# Editing a minibinder against antibiotic biosynthesis monooxygenase

Our target is a bacterial antibiotic biosynthesis monooxygenase.

Target sequence: MIVRTWHGCVPLEHSEGFAKHLERTGVEHSKSIPGNRGALVRREIQGEWAHFFLATYWQDLQSVKAFAGENYHVAVTYPDDEQFGLLSDPYVFQHVVEAISPL

Starting binder: SSEKIERLAEKLKRKLQKYLREEGGDLDENVIETIYKHLKQFLKMGPKLTGESFISFLEDTSIFPKRILARDKKLREFVKKVAEELAREANN

Computed backbone of the complex, before any changes:
């Protein structure tokens, strides 16, 4: 299984709006792709910024490519991201992972 | 103004694209786009633009530019220099 981790931040005034936006875009889009195994969002307030971390889980690299394309190390972006003042990492981290404990 | 912000950020983008063509290194279009977006957001927030203030902003957000600029001191100094040049235009 592959975990794909994205990081971005928005000004605090946009924290709630961006949380909803991320749900409608990165989360729902990733969950719509065959081979997606889940999506988790973490938010952390630091100074004047709300930081967002999206972890998506994938059966294999083919499933990741179906979501992100052949250049799958580049973050997937959405047209309305800029209205929230998003500063995004252009690259994601990917790792092979396995369950240590049964769910 | 929004138009001035876009004009200044586009100038930075063009200078970084020239730097990529002439120097190469770890700079790519994704890094350039990221730095461009950081300048637009910096100018919207209203701090006075200087070479130092923009570099500090890039390094304080703990987003991608920090890890590239820490590894590529030549690029860091180039970005700082361009921001200093743009500051003369922005503040006049």
């Amino acid at each position: 299984m592959i975990v794909r981790t994205w990081h971005g931040c928005v000004p605090l005034e946009h924290s709630e709006g961006f949380a909803k936006h991320l749900e409608r875009t990165g989360v729902e889009h990733s969950k719509s792709i065959p081979g997606n195994r889940g999506a988790l969002v973490r938010r952390e307030i630091q100074g004047e910024w709300a930081h967002f971390f999206l972890a998506t889980y994938w059966q294999d690299l083919q499933s990741v490519k179906a979501f992100a394309g052949e250049n799958y190390h580049v973050a997937v972006t959405y047209p309305d991201d800029e209205q929230f003042g998003l500063l995004s990492d252009p690259y994601v981290f990917q790792h092979v992972v396995e369950a240590i404990s049964p769910l | 103004s929004s138009e001035k912000i876009e004009r200044l950020a586009e100038k930075l983008k063009r200078k970084l694209q020239k730097y990529l063509r002439e120097e190469g290194g770890d700079l790519d279009e994704n890094v350039i786009e990221t730095i461009y977006k950081h300048l637009k957001q910096f100018l919207k927030m209203g701090p006075k633009l200087t070479g130092e203030s923009f570099i500090s902003f890039l390094e304080d957000t703990s987003i991608f530019p920090k890890r590239i600029l820490a590894r590529d001191k030549k690029l860091r100094e180039f970005v700082k220099k361009v921001a200093e040049e743009l500051a003369r235009e922005a503040n006049n």

Every structure here is a computer model, and every binding outcome is a prediction rather than a measurement.

## Round 1

We begin with four binder edits: Asp28 to Glu, Lys37 to Trp, Lys40 to Asn and Phe57 to Ser. Together they are predicted to weaken binding sharply, and no reliable complex emerges.

In the starting binder, Phe57 rests against the target's Trp49 and Leu87, while Lys40 forms a salt bridge with target Glu82. Serine gives up that hydrophobic surface and asparagine gives up the charge, though we cannot single out a cause. The starting binder remains our working design.

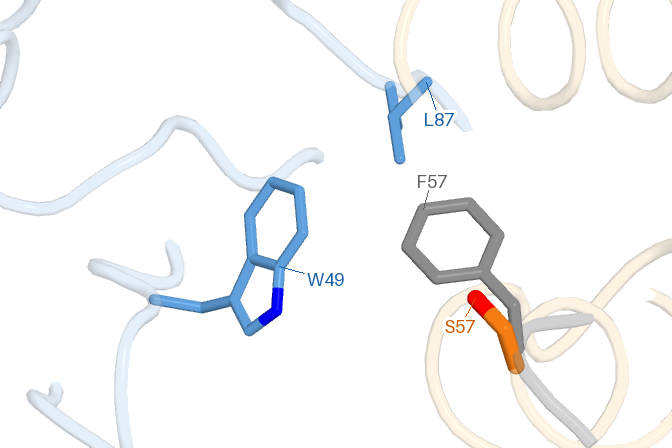
Phe57 to Ser, laid onto the earlier design's pose near Trp49 and Leu87, with the old side chain gray, the new one orange and target residues blue. Throughout, dashed lines are the polar contacts of just the one model drawn; the text goes by what most predictions agree on, which may be fewer bonds.

## Round 2

Now take Asp28 to Tyr, Thr34 to Leu, His38 to Trp and Ser62 to Leu. Predicted binding is far weaker, so we drop them.

Thr34 and His38, both on the binder's second helix, lie against target Pro90 and Leu87 respectively. Larger side chains may crowd that loop, but the model finds no convincing arrangement to inspect.

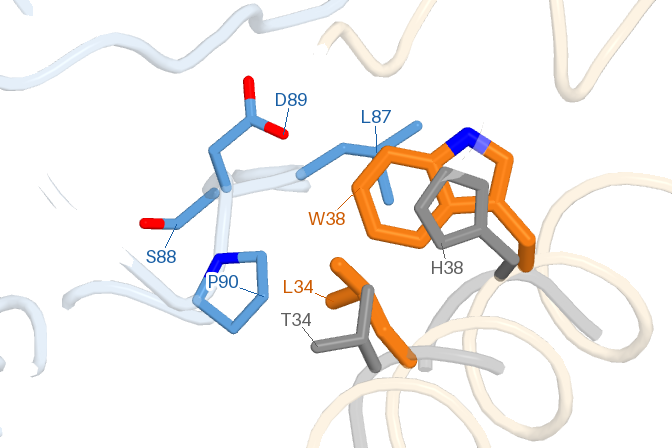
Thr34 to Leu and His38 to Trp, beside target Leu87 through Pro90.

## Round 3

Asp28 to Trp, on its own, is predicted to strengthen binding greatly, and it enters the working design.

This loop aspartate donates its place to a ring that only grazes target Tyr91, losing a hydrogen bond to it, so the local contacts don't explain the gain. Look farther away: binder Thr61 now meets target Cys9 and Leu87, and the backbone of binder Ile63 hydrogen-bonds to target Asp89. Meanwhile, Ile63 leaves target Gly8 and Cys9, and the Lys40 salt bridge disappears. Perhaps the whole binder sits more favorably.

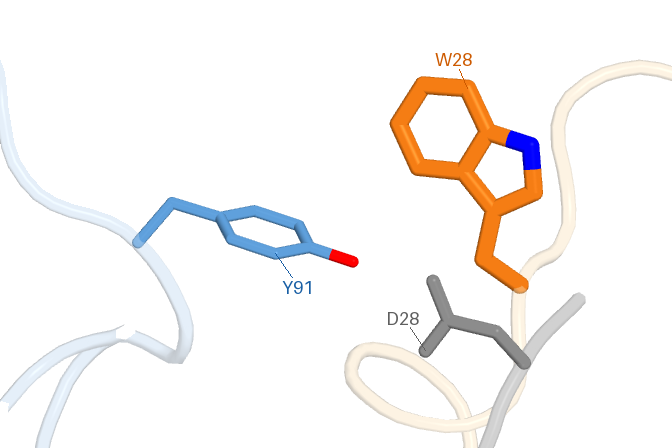
Asp28 to Trp, with target Tyr91.

## Round 4

Next come Asn30 to Val, Val31 to Met, Phe64 to Asn and Ile68 to Val. Predicted binding hardly moves, and we keep none.

Val30 adds target Val74 and Pro90 to its Tyr91 contact, while position 31 switches from Tyr91 to Pro90. Asn64 loses the phenylalanine's reach to target Val92 and Phe93 but hydrogen-bonds to the Tyr91 backbone. Position 68 has no lasting target contact either way. Gains and losses may cancel.

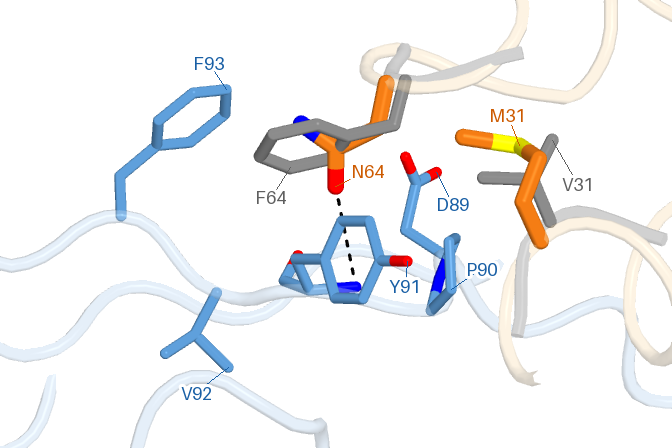
Phe64 to Asn and Val31 to Met, alongside target Asp89 through Phe93.

## Round 5

Gln41 to Lys, Asp60 to Glu, Ser62 to Thr and Arg67 to Tyr are together predicted to weaken binding. The working design stands.

Lys41 keeps glutamine's contact with target Leu87 but loses Trp49, and Tyr67 lets go of target Phe93. Glu60 gains a backbone hydrogen bond to target His51, while position 62 stays at the fringe. A charge beside the hydrophobic Trp49 patch could be costly, though that edit is not isolated.

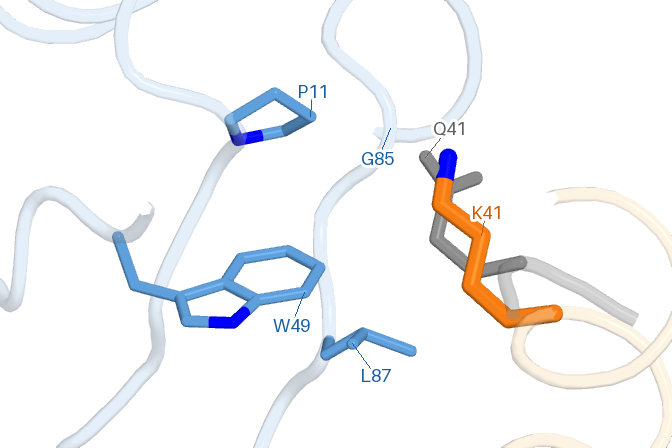
Gln41 to Lys, near target Pro11, Trp49, Gly85 and Leu87.

## Round 6

What about Thr34 to Trp, Gln41 to Ile, Thr61 to Phe and Pro65 to Arg? The prediction is much weaker binding, with no dependable pose, and we set them aside.

All four original residues touch the target. Thr61 nestles among its Cys9, Trp49 and Leu87, while Thr34 and Pro65 meet its Pro90. Large replacements plausibly overfill these spaces.

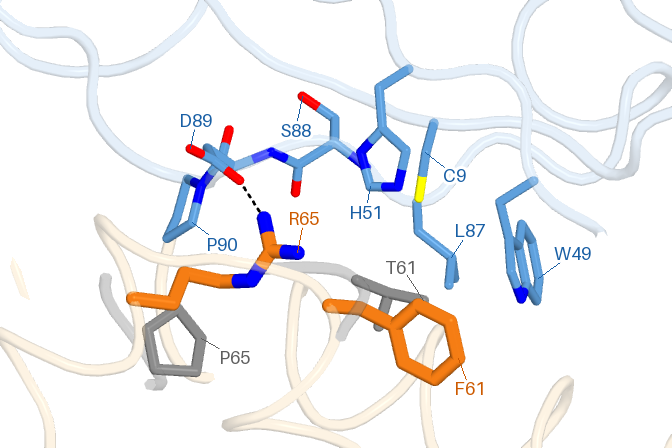
Thr61 to Phe and Pro65 to Arg, with target Cys9, Trp49, Leu87 and Pro90.

## Round 7

Here we try Phe64 to Asn alone. It is predicted to weaken binding, so phenylalanine stays.

Both residues, on the binder's fourth helix, contact target Asp89, Pro90 and Tyr91 and make a backbone hydrogen bond to Asp89. Asparagine adds a bond to the Tyr91 backbone, but in this setting that apparently fails to repay the lost packing on Val92 and Phe93.

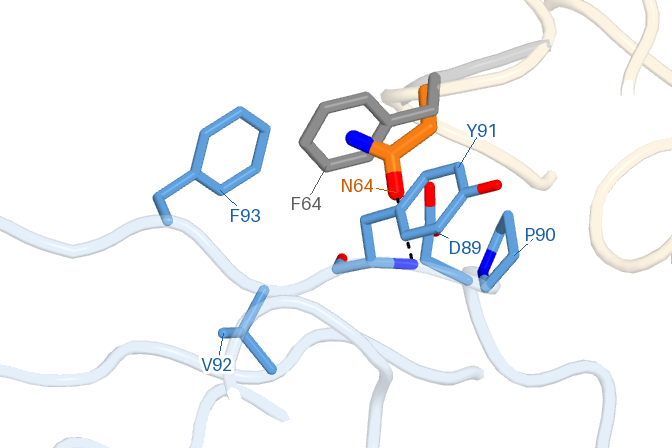
Phe64 to Asn, against target Asp89 through Phe93.

## Round 8

Arg67 to Ala leaves predicted binding essentially unchanged, and we do not adopt it.

This arginine formed a salt bridge with target Asp89 in the starting model, but in the working design it leans on target Phe93. Alanine has no persistent contact, which suggests that the arginine contributes little.

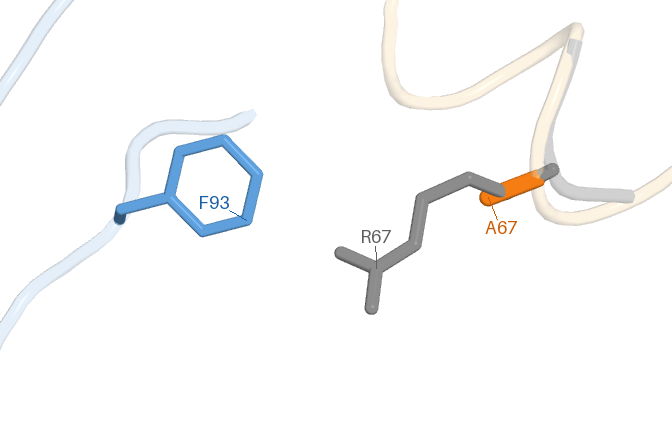
Arg67 to Ala, with target Phe93.

## Round 9

Now pair Phe64 to Asn with Pro65 to Leu. The combination is predicted to strengthen binding, and both edits join the working design.

Asn64 makes the same contacts as in round 7, so the difference traces to Leu65, at least alongside asparagine. Yet leucine loses proline's contact with target Pro90 and makes no stable replacement. Elsewhere, binder Ser62 gains a hydrogen bond to target Asp89, and binder Ile63 reaches target Phe53. Removing proline's backbone constraint may let these neighbors settle into place.

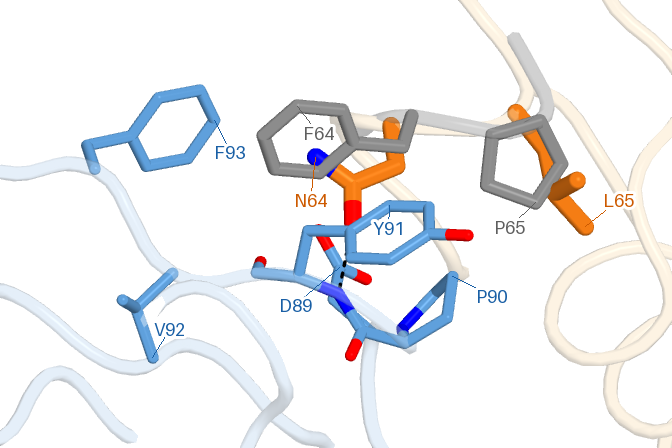
Phe64 to Asn and Pro65 to Leu, beside target Asp89 through Phe93.

## Round 10

With Asn30 to Tyr, Thr34 to Ala, Arg67 to Glu and Lys74 to Arg, predicted binding stays about level. We carry none forward.

Tyr30 retains target Tyr91 and extends to Val74, and binder Leu27 gains a backbone hydrogen bond to Tyr91. Ala34 still touches target Pro90, whereas Glu67 only brushes Phe93. Binder position 74 remains without a lasting contact.

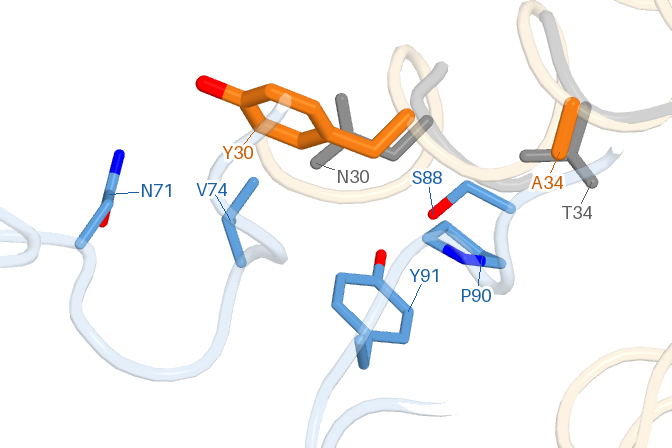
Asn30 to Tyr and Thr34 to Ala, near target Val74, Pro90 and Tyr91.

## Round 11

Ser62 to Glu is predicted to weaken binding severely, leaving no trustworthy complex. We keep serine.

Its small, neutral hydroxyl hydrogen-bonds to target Asp89. Glutamate would put a longer, negatively charged side chain beside that aspartate, so repulsion and crowding are both reasonable suspects.

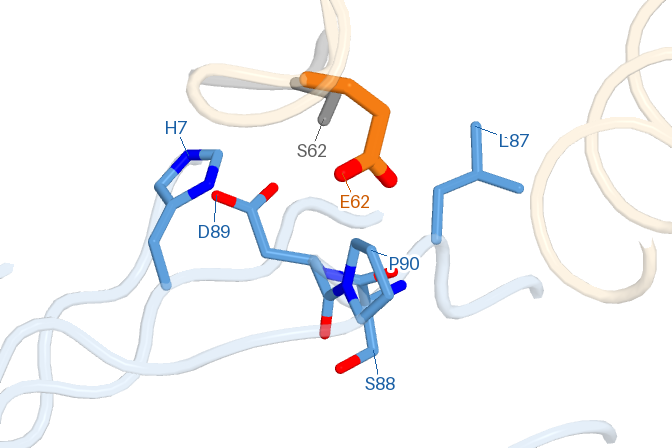
Ser62 to Glu, with target His7 and Leu87 through Pro90.

## Round 12

We revisit Asn30 to Tyr and Lys74 to Arg as a pair. No appreciable change in binding is predicted, and the working design holds.

Again Tyr30 spans target Val74 and Tyr91, binder Leu27 bonds to Tyr91, and Arg74 finds no regular partner. Comparison with round 10 suggests that Ala34 and Glu67 together made little difference there.

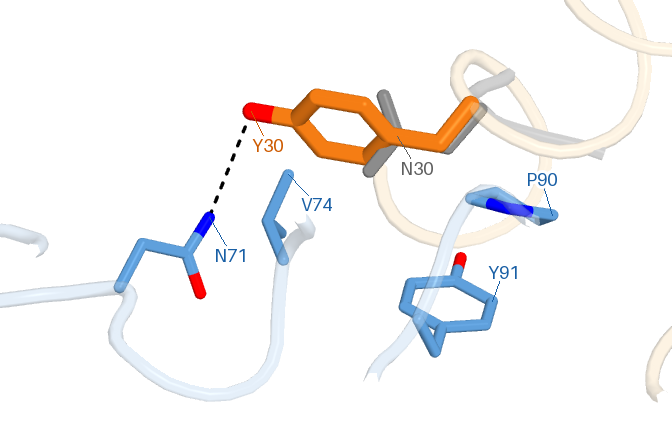
Asn30 to Tyr, among target Asn71, Val74, Pro90 and Tyr91.

## Round 13

Lys37 to Met and His38 to Leu bring a steep drop in predicted binding, and we discard both.

Met37 loses lysine's glancing contact with target Leu87, while Leu38 still rests on it as histidine did. These small changes don't explain the drop. Making this helix face more hydrophobic is evidently no guarantee of a better fit.

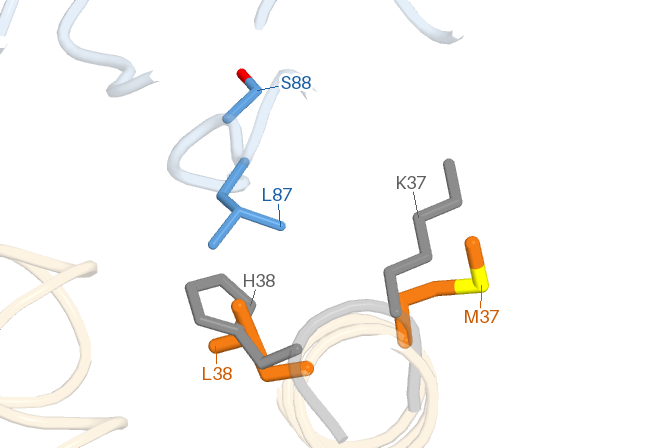
His38 to Leu and Lys37 to Met, near target Leu87 and Ser88.

## Round 14

Consider Lys37 to Trp with Ile63 to Thr. Binding is predicted to weaken greatly, with no credible pose, so neither stays.

Ile63 sits among the target's His7, Phe53 and Phe93, where smaller, polar threonine would probably fit poorly. But Trp37, replacing a lysine that skims target Leu87, also appeared in round 1. Either edit could be responsible.

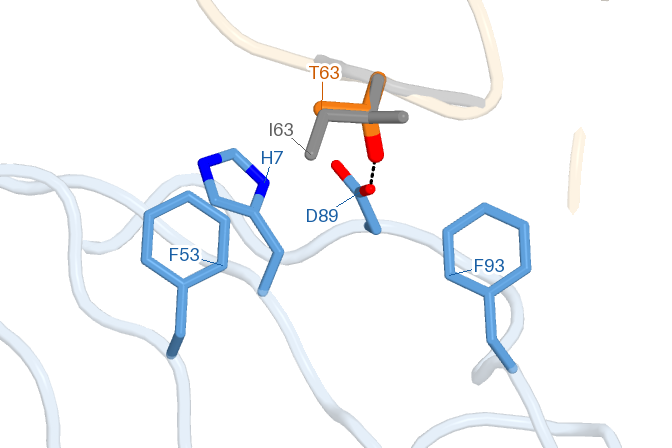
Ile63 to Thr, with target His7, Phe53, Asp89 and Phe93.

## Round 15

Phe57 to Met makes little difference to predicted binding, and we retain phenylalanine.

Methionine, here on the binder's third helix, keeps the contact with target Trp49 but loses Leu87. A flexible hydrophobic side chain seems able to stand in for the ring.

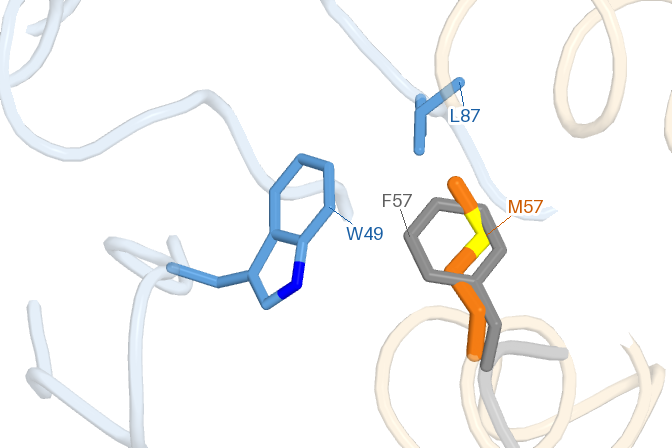
Phe57 to Met, facing target Trp49 and Leu87.

## Round 16

Ser62 to Gln is predicted to weaken binding, so serine stays again.

Glutamine preserves the hydrogen bond to target Asp89, packs against it and adds a bond to the target's Ser88 backbone. However, binder Thr61 loses target Leu87. Taken with round 11, this suggests that extra length disturbs the fit and negative charge compounds the problem.

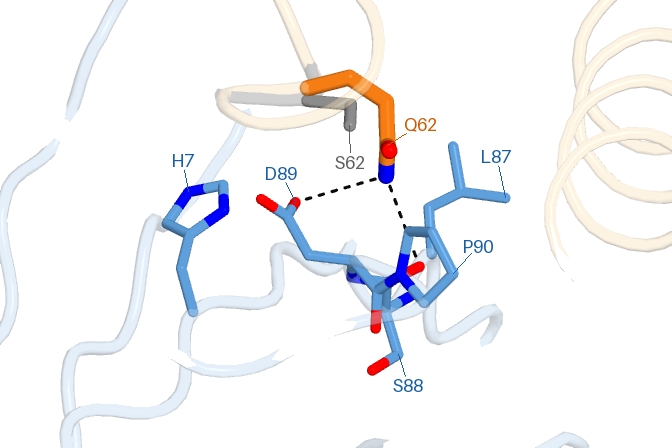
Ser62 to Gln, beside target His7, Ser88 and Asp89.

## Round 17

For Met45 to Arg with Ile63 to Tyr, predicted binding is roughly the same. We adopt neither.

Arg45 keeps target Trp49 and adds Pro11, plus a salt bridge to target Glu13. Tyr63 preserves isoleucine's contacts with target His7, Phe53 and Phe93 and its backbone bond to Asp89. Binder Thr61 again loses target Leu87, possibly offsetting the gains.

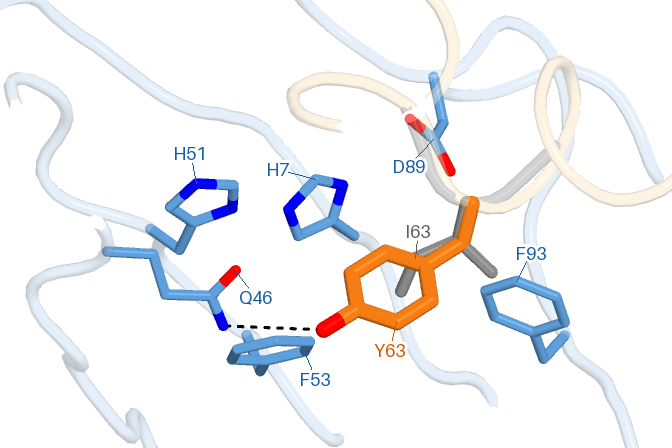
Ile63 to Tyr, among target His7, Phe53, Asp89 and Phe93.

## Round 18

We now make Trp28 to Asp, Asn30 to Tyr, Pro47 to Gly and Glu59 to Ser. They are predicted to strengthen binding, and all four enter the working design.

Where tryptophan grazed target Tyr91, the restored Asp28 packs against it and forms a hydrogen bond. Tyr30 covers target Val74 and Tyr91 and now also hydrogen-bonds to Asn71. Positions 47 and 59 have no sustained target contact before or after, though nearby binder Met45 gains target Pro11. No single edit can take the credit, but position 28's preference seems to depend on its surroundings.

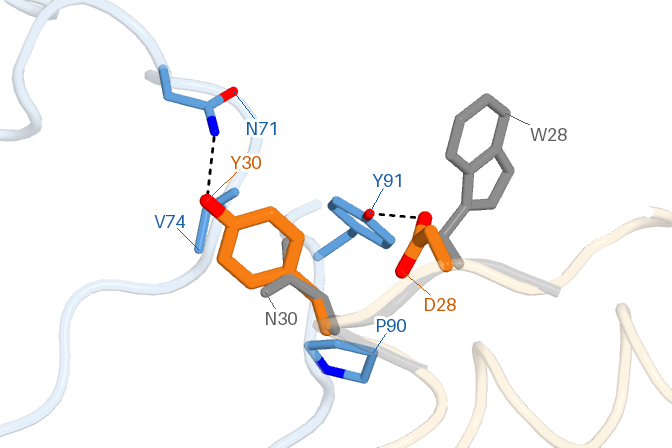
Asn30 to Tyr and Trp28 to Asp, with target Asn71, Val74, Pro90 and Tyr91.

## What this target wants from a binder

Our best design comes from round 18, with a confidently modeled interface and far stronger predicted binding than the start. It carries Tyr30, Gly47, Ser59, Asn64 and Leu65.

Final binder: SSEKIERLAEKLKRKLQKYLREEGGDLDEYVIETIYKHLKQFLKMGGKLTGESFISFLSDTSINLKRILARDKKLREFVKKVAEELAREANN

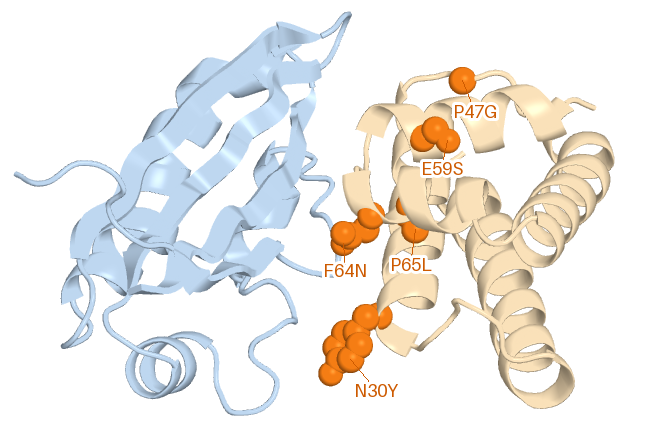
The whole final complex, with the target pale blue, the binder pale orange and side chains that differ from the start as orange spheres.

The predictions favor a close fit along the target's loop from Leu87 to Tyr91. On the binder, that means a small hydrogen-bonding serine at 62, backbone bonds from 63 and 64 to target Asp89, and Asn64 paired with Leu65. In the best model, binder Asp28 and Tyr30 hold target Tyr91, with the tyrosine also reaching Asn71.

They also favor covering the target's hydrophobic patches. Binder position 57 takes phenylalanine or methionine against Trp49, and 63 takes isoleucine, or possibly tyrosine, against His7, Phe53 and Phe93. Binder Thr34, His38, Gln41, Met45 and Thr61 complete the contact surface.

The clearest things to avoid are a long or acidic side chain at binder position 62 and Asn64 with Pro65 as the only change. Bulky replacements at 34, 37, 38 and 61 also look risky, though they appear only in combinations. Extra contacts alone do not reliably improve predicted binding, so judge each edit by how the whole interface settles.